# A nanobody on the helices of a sigma factor

## The starting interface

The starting design is a 126-residue nanobody that lays its three CDR loops across a helical face of an actinomycete sigma factor, or possibly one domain of that protein. Every structure here is a model, and every verdict on binding is a prediction drawn from it, not a measurement.

Target sequence: MSMTAVEQAYRRHWARLLALLTAELRDLDLAEESLQDAFAAALAAWPPEPANPPAWLLTTARRRALSRLRREAVAARKLPLLVVDDPPRPRPSPTSGSS

Starting nanobody: QVQLVESGGGLVQAGGSLRLSCAASGRTIRLYSVGWFRQAQGKEREFVATITGIGGSTYYTNSVKGRFTISRDDATNTVYLQMNSLKPEDTAIYYCAAVFQPFMSGYDDPSSYRYWGQGTQVTVSS

Computed backbone of the complex, before any changes:
Amino acid sequence: MSMTAVEQAYRRHWARLLALLTAELRDLDLAEESLQDAFAAALAAWPPEPANPPAWLLTTARRRALSRLRREAVAARKLPLLVVDDPPRPRPSPTSGSS
Amino acid sequence: QVQLVESGGGLVQAGGSLRLSCAASGRTIRLYSVGWFRQAQGKEREFVATITGIGGSTYYTNSVKGRFTISRDDATNTVYLQMNSLKPEDTAIYYCAAVFQPFMSGYDDPSSYRYWGQGTQVTVSS
């Protein structure tokens, strides 16, 4: 069976690229989603296959991960505004939870 | 992120046919393996059919072989389950599930799948 360039790239590179991204991002779910985004982008962009497919995929995944983190940072900024009048709840520490 | 929405369920008499659709959004599911599972009232979710991302191999539980056909249309990002010769025991909520494992192993195990739809009810009356 003849495989497309993207299918070959998955077979050759998926595991290593995921490990690299997970180490960089310290977030397996973000790394997985971003790398899946990169493979989806490759399906639209290849052919022609880039000169260095794993580098293309990694660069693409990093860009997608940064976009997701940027969106999350904007949402987190809005979250304090939404809960400014809500006092902190005393539940995080088991040894000093009464303070 | 992949969102899955099932449709096409309903009430049908025994011997009838229905076609379920699983529409995916957020990302193309072209390389994803996609399965259908079902859950009858009071029972555990069980495997019905899967189509793999690479090769398009299909797998079916024995009780639906010859009656059900799974297929995919990458242009519309949709997977179908054609259900013919329906029986009352096919009554269940049908769920679509997907995972980025183009050469799927464990296709009959619900824990192998990452993304799930909300389900569509199929009721087959006698």

Numbering runs sequentially along each chain and follows no antibody scheme.

One side of the site is acidic. There, binder R27 in CDR1 and R114 in CDR3 form salt bridges with a patch made of target D29, E32, E33 and D37. The other side is more hydrophobic: CDR3 rests against target Y10, W14 and F39, while CDR1 covers target A40 and L43. Between them, target Q36 hydrogen-bonds to binder R27, Y32 and Y115.

Each mutant is made from, and compared with, the best design so far, called the baseline.

## The rim near target L43

The first mutant is R30S+G55L. Binder R30, in CDR1, lies against target L43, and G55, in CDR2, just grazes target M1. The pair is predicted to be severely damaging, and the model cannot place the mutant reliably. Serine offers L43 less surface, while leucine may crowd or strain a turn that suits glycine. Either could be responsible.

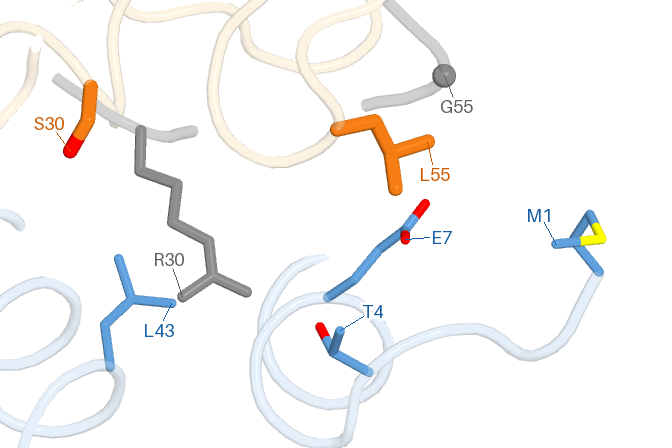
R30S+G55L near target M1, T4, E7 and L43, with old side chains gray, new ones orange and target residues blue. These views use one predicted model apiece and draw its polar contacts as dashes; only those that persist from model to model count as bonds in the text.

R30S+I54F repeats the shortening beside target L43 and enlarges the CDR2 isoleucine that touches target E7. It ranks about level with the baseline and is not carried forward. S30 hardly reaches L43, but F54 spreads over target V6, E7, Y10 and L43. The pose shifts, and binder R27 and T28 leave target A40, so gains and losses may cancel. Since R30S can be accommodated here, suspicion for the previous result leans toward G55L.

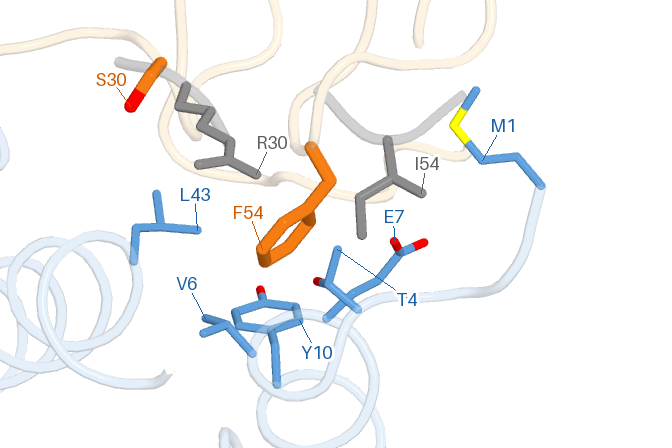
I54F+R30S with target V6, E7, Y10 and L43.

## The acidic patch and its hydrophobic neighbors

In T28L+R114G, the CDR1 threonine resting on target A40 grows, and the CDR3 arginine paired with target D29, E32 and E33 loses its side chain. This mutant ranks far lower, with no dependable pose. Leucine may fit poorly against A40, or glycine may loosen the base of CDR3 as well as removing its charge.

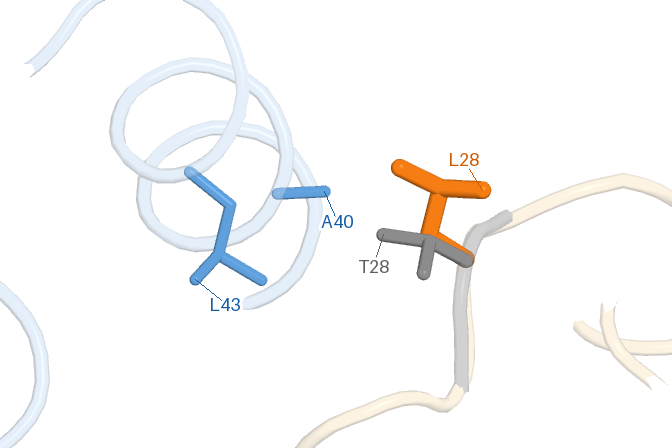
T28L laid onto the baseline pose, beside target A40 and L43.

R27G+R114K changes both arginines facing the acidic patch. Besides salt bridges to target E33 and D37, binder R27 makes hydrogen bonds to Q36 and the E33 backbone, and touches A40. The mutant is expected to be a much weaker binder, and its placement is uncertain. Lysine keeps the charge at 114, whereas glycine erases a whole network at 27, making R27G the likelier cause.

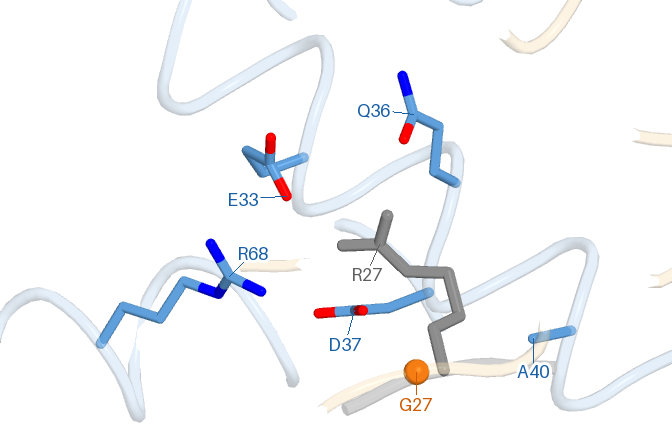
R27G laid onto the baseline pose, with target E33, Q36, D37, A40 and R68.

I54F+F100R combines the CDR2 edit beside target E7 with replacement of a CDR3 ring nestled among target Y10, W14, Q36 and F39. It ranks lower and yields no trustworthy complex. I54F was accommodated earlier, so the probable cost lies in putting a charge into a largely aromatic pocket.

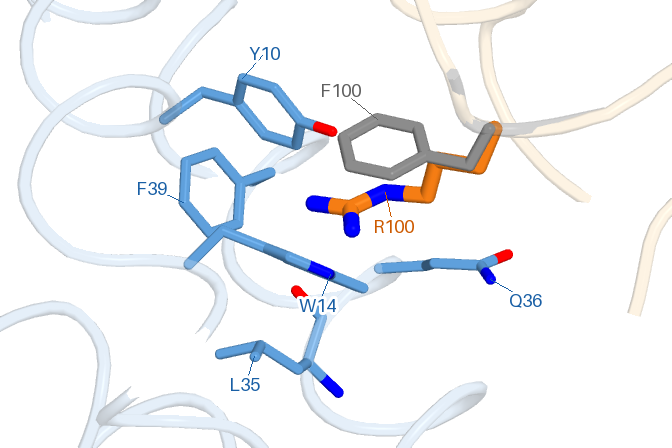
F100R laid onto the baseline pose, among target Y10, W14, L35, Q36 and F39.

I54H+R114L puts histidine beside target E7 and a hydrophobic residue in place of the arginine that bridges to target D29, E32 and E33. The prediction is neutral, and the baseline stays. In a shifted pose, H54 meets target L43 and L114 only brushes E32. Binder R27 picks up a salt bridge to E32, though it and Q1 lose hydrogen bonds involving target E33. The charge at 114 thus seems dispensable when R27 can partly cover for it.

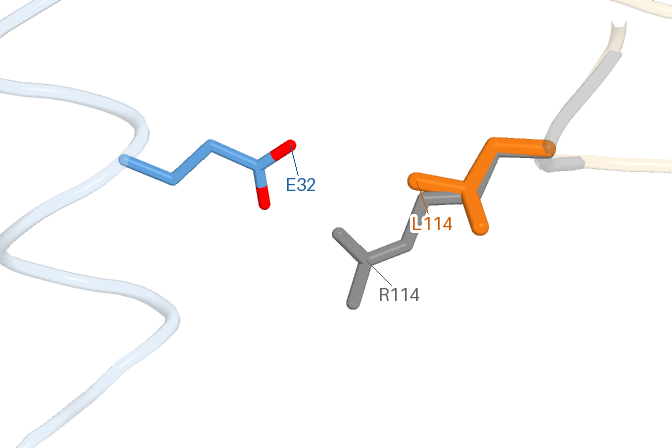
R114L beside target E32, with the old binder laid onto the new pose.

## Around target Q36

Binder Y32, in CDR1, both leans on target Q36 and hydrogen-bonds to it. Y32F removes only the hydroxyl. The edit is predicted to be strongly deleterious, leaving no reliable pose. Because the ring survives, the hydrogen bond is probably what the interface misses.

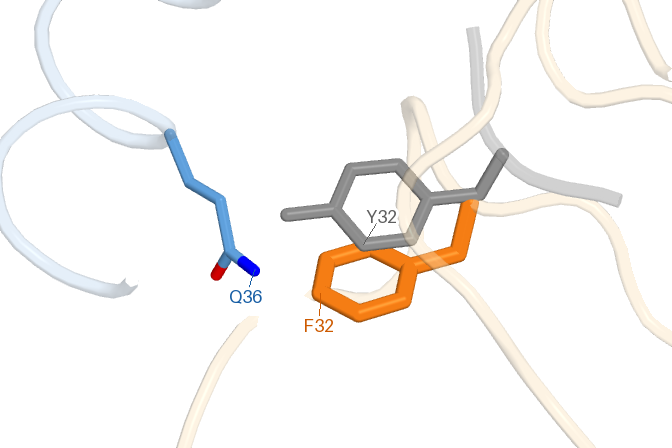
Y32F beside target Q36.

Y32T trades the same tyrosine, with its two kinds of contact to target Q36, for a small residue that has a hydroxyl. It ranks lower than the baseline, again without a settled position. Threonine's hydroxyl presumably sits too near the backbone to reach Q36.

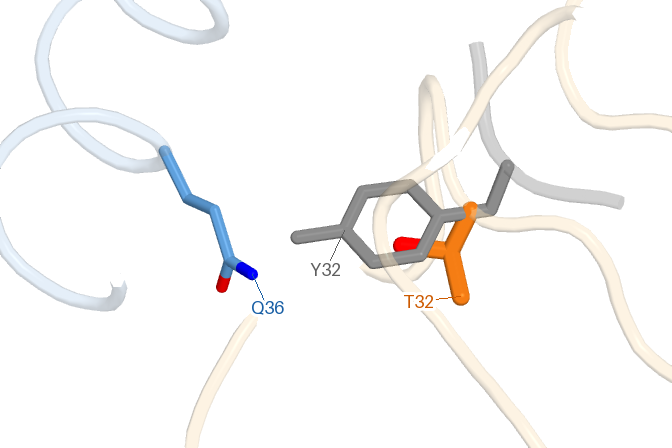
Y32T beside target Q36.

Y32R offers target Q36 a long hydrogen-bond donor in place of the tyrosine. Weaker binding is predicted, and the pose is uncertain. Together, these substitutions suggest that the site wants a polar tip held at the right distance by a rigid ring. They do not explain why phenylalanine fares worst.

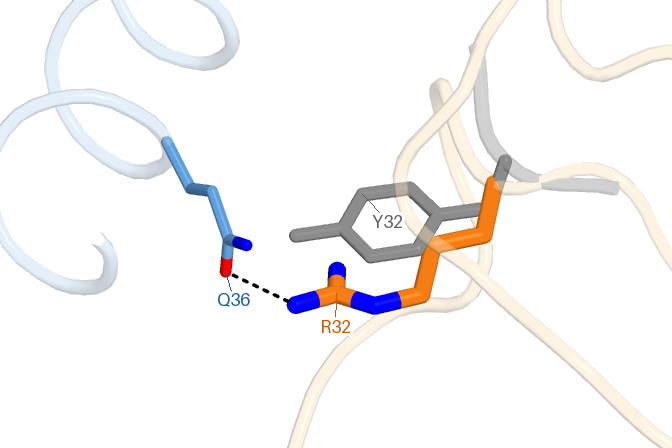
Y32R beside target Q36.

## Across the contact loops

R27S+G55F+F103Y+Y115F alters all three loops. In the baseline, R27 engages target E33, Q36 and D37, and G55 skims target M1. In CDR3, F103 lies on target Y10 and R11, and Y115 hydrogen-bonds to target E33 and Q36. The combination ranks far lower and cannot be placed with confidence. It strips polar contacts at both 27 and 115 and adds bulk at 55, so no single edit can be blamed.

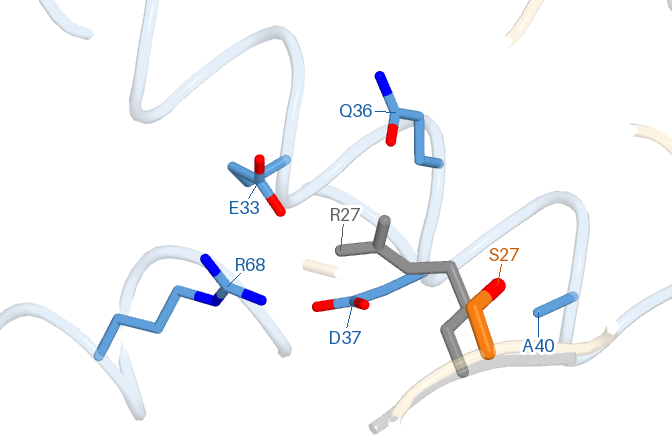
R27S laid onto the baseline pose, with target E33, Q36, D37, A40 and R68.

F100Y+F103L edits the two CDR3 rings that share target Y10, the first also touching W14, Q36 and F39, the second R11. A much weaker binder is expected, and no convincing pose emerges. The pocket around position 100 may have no room or partner for a hydroxyl, although F103L could also contribute.

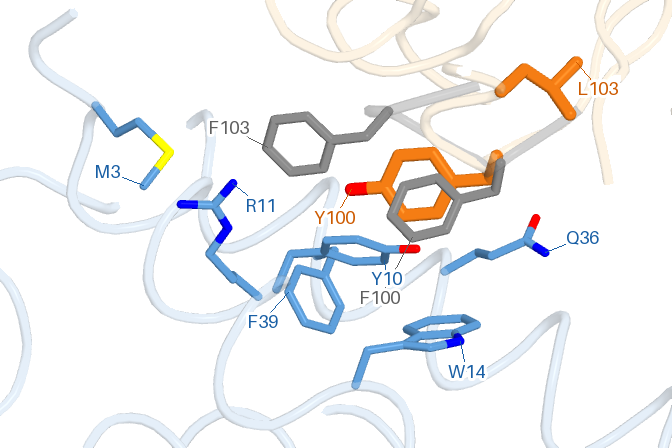
F100Y+F103L laid onto the baseline pose, with target Y10, R11, W14, Q36 and F39.

R114K now appears alone, replacing the arginine that pairs with target D29, E32 and E33. It is predicted to be advantageous and becomes the baseline. K114 keeps the salt bridges to E32 and E33 but drops D29, so the contacts do not explain the gain. The result does strengthen the case against R27G in the earlier pair.

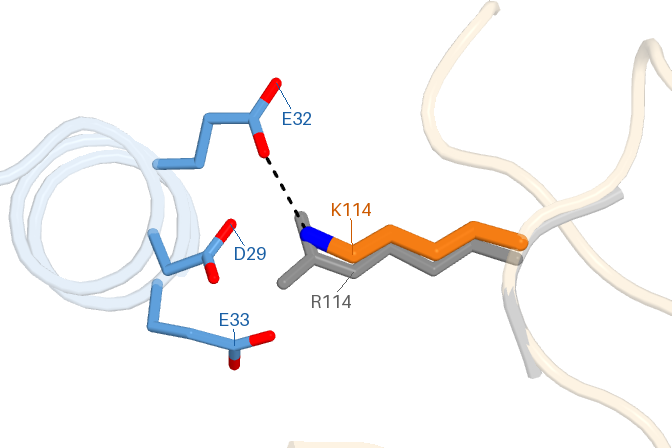
R114K with target D29, E32 and E33.

L31V shortens a CDR1 leucine that, in this baseline, touches target E7 and L43. The mutant ranks far lower, and the model finds no firm placement. Valine branches close to the backbone and probably cannot fill the space that leucine reaches.

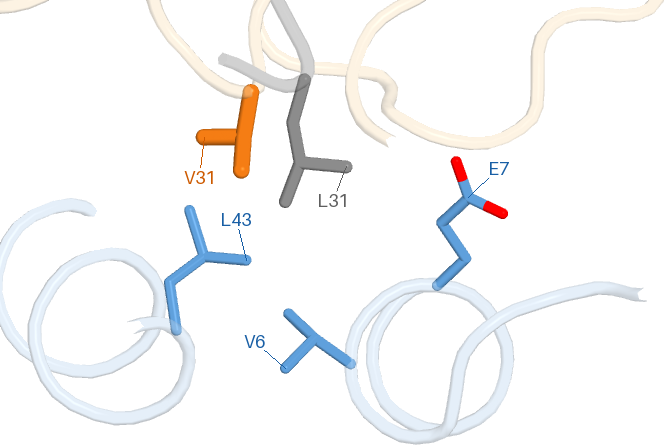
L31V with target V6, E7 and L43.

## CDR3 and its surroundings

In T28P+T52I+Q101R+F103A, the outgoing T28 sits on target A40, and T52 in CDR2 has no consistent contact. In CDR3, Q101 grazes target Y10, while F103 covers Y10 and R11. The set is predicted to be highly beneficial, and all four edits enter the baseline.

P28 touches target A40 and L43, and R101 lies against target W14 with a backbone hydrogen bond to Y10. Neither I52 nor A103 holds a contact. Binder R30 gains a salt bridge to target E7, and L31 reaches Y10. Proline may stiffen CDR1, and the smaller residue at 103 may let CDR3 resettle, but the credit belongs to the group.

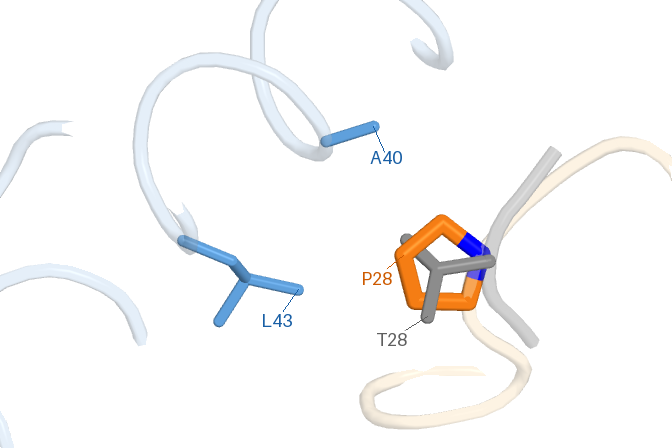
T28P beside target A40 and L43.

G55L+G106S replaces a glycine in CDR2 and another in CDR3, neither in steady touch with the target. It ranks far lower, with an unresolved pose. Lost contacts cannot account for this, so loop shape is a plausible cause. Every mutant with a bulky residue at 55 has fared badly, though always alongside other edits.

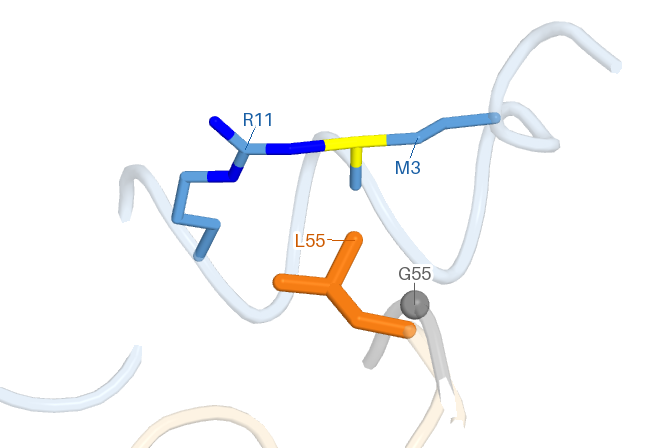
G55L laid onto the baseline pose, near target M3 and R11.

G106S+D109P changes two CDR3 residues that make no lasting contact with the target. This mutant is expected to be a stronger binder and takes over as the baseline.

The new residues also stay off the target, so any effect is presumably indirect, perhaps through a less flexible loop. Binder L31, I54 and A103 gain contacts with target A40, V6 and E7, respectively. Meanwhile, P28 leaves A40, R30 loses its salt bridge and L31 loses its hydrogen bond to Y10. The presence of G106S here points further toward G55L as the trouble in the preceding mutant.

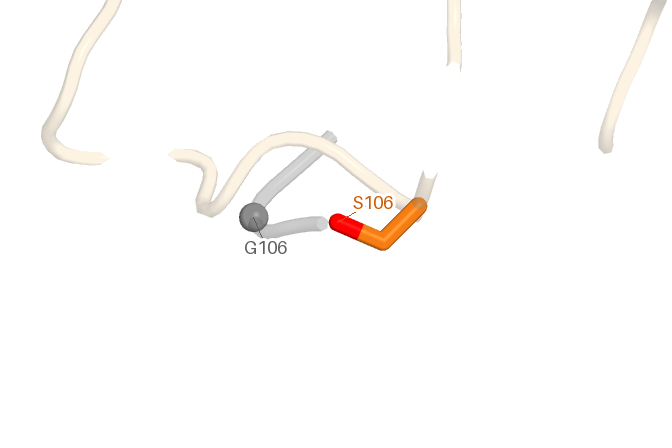
G106S with the old binder laid onto the new pose and no target residue close enough to draw.

A103S+S105G edits CDR3 where A103 now rests against target E7 and R11, and S105 lightly touches R11. The pair is predicted to be deleterious and is set aside. Neither new residue maintains a contact. Serine may suit the small packing site less well than alanine, or glycine may loosen the loop.

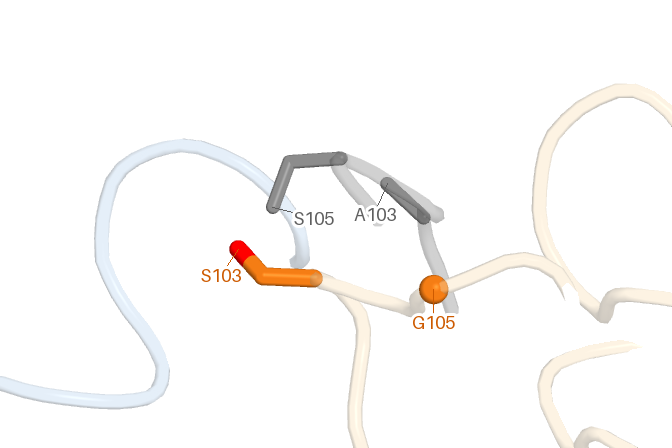
A103S+S105G with the old binder laid onto the new pose and no target residue close enough to draw.

## The assembled interface

The best design carries T28P+T52I+Q101R+F103A+G106S+D109P+R114K. It ranks far higher than the start, and its interface is predicted with confidence.

Final nanobody: QVQLVESGGGLVQAGGSLRLSCAASGRPIRLYSVGWFRQAQGKEREFVATIIGIGGSTYYTNSVKGRFTISRDDATNTVYLQMNSLKPEDTAIYYCAAVFRPAMSSYDPPSSYKYWGQGTQVTVSS

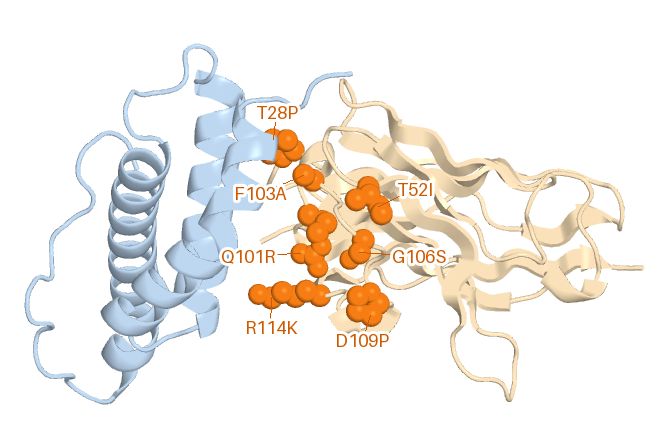
The final complex, with the target pale blue, the binder pale orange and side chains that differ from the start as orange spheres.

The predictions favor a binder that holds target Q36 and the adjoining acidic patch with long polar side chains. The clearest evidence is for tyrosine at binder position 32. R27 and Y115 complete that network, although neither was edited alone. At 114, lysine is preferred to arginine, but a charge does not appear essential.

On the hydrophobic side, the predictions favor leucine at 31 against target A40 and L43, and phenylalanine at 100 among target Y10, W14 and F39. P28, R101 and a small A103 work as part of a set, and S106 with P109 seems to help from outside the interface. Positions 30 and 54 look more forgiving.

The edits to avoid, by these predictions, are replacing Y32 and shortening L31 to valine. Less certainly, the same goes for shrinking R27, adding charge or a hydroxyl at 100, and putting a bulky side chain in place of G55.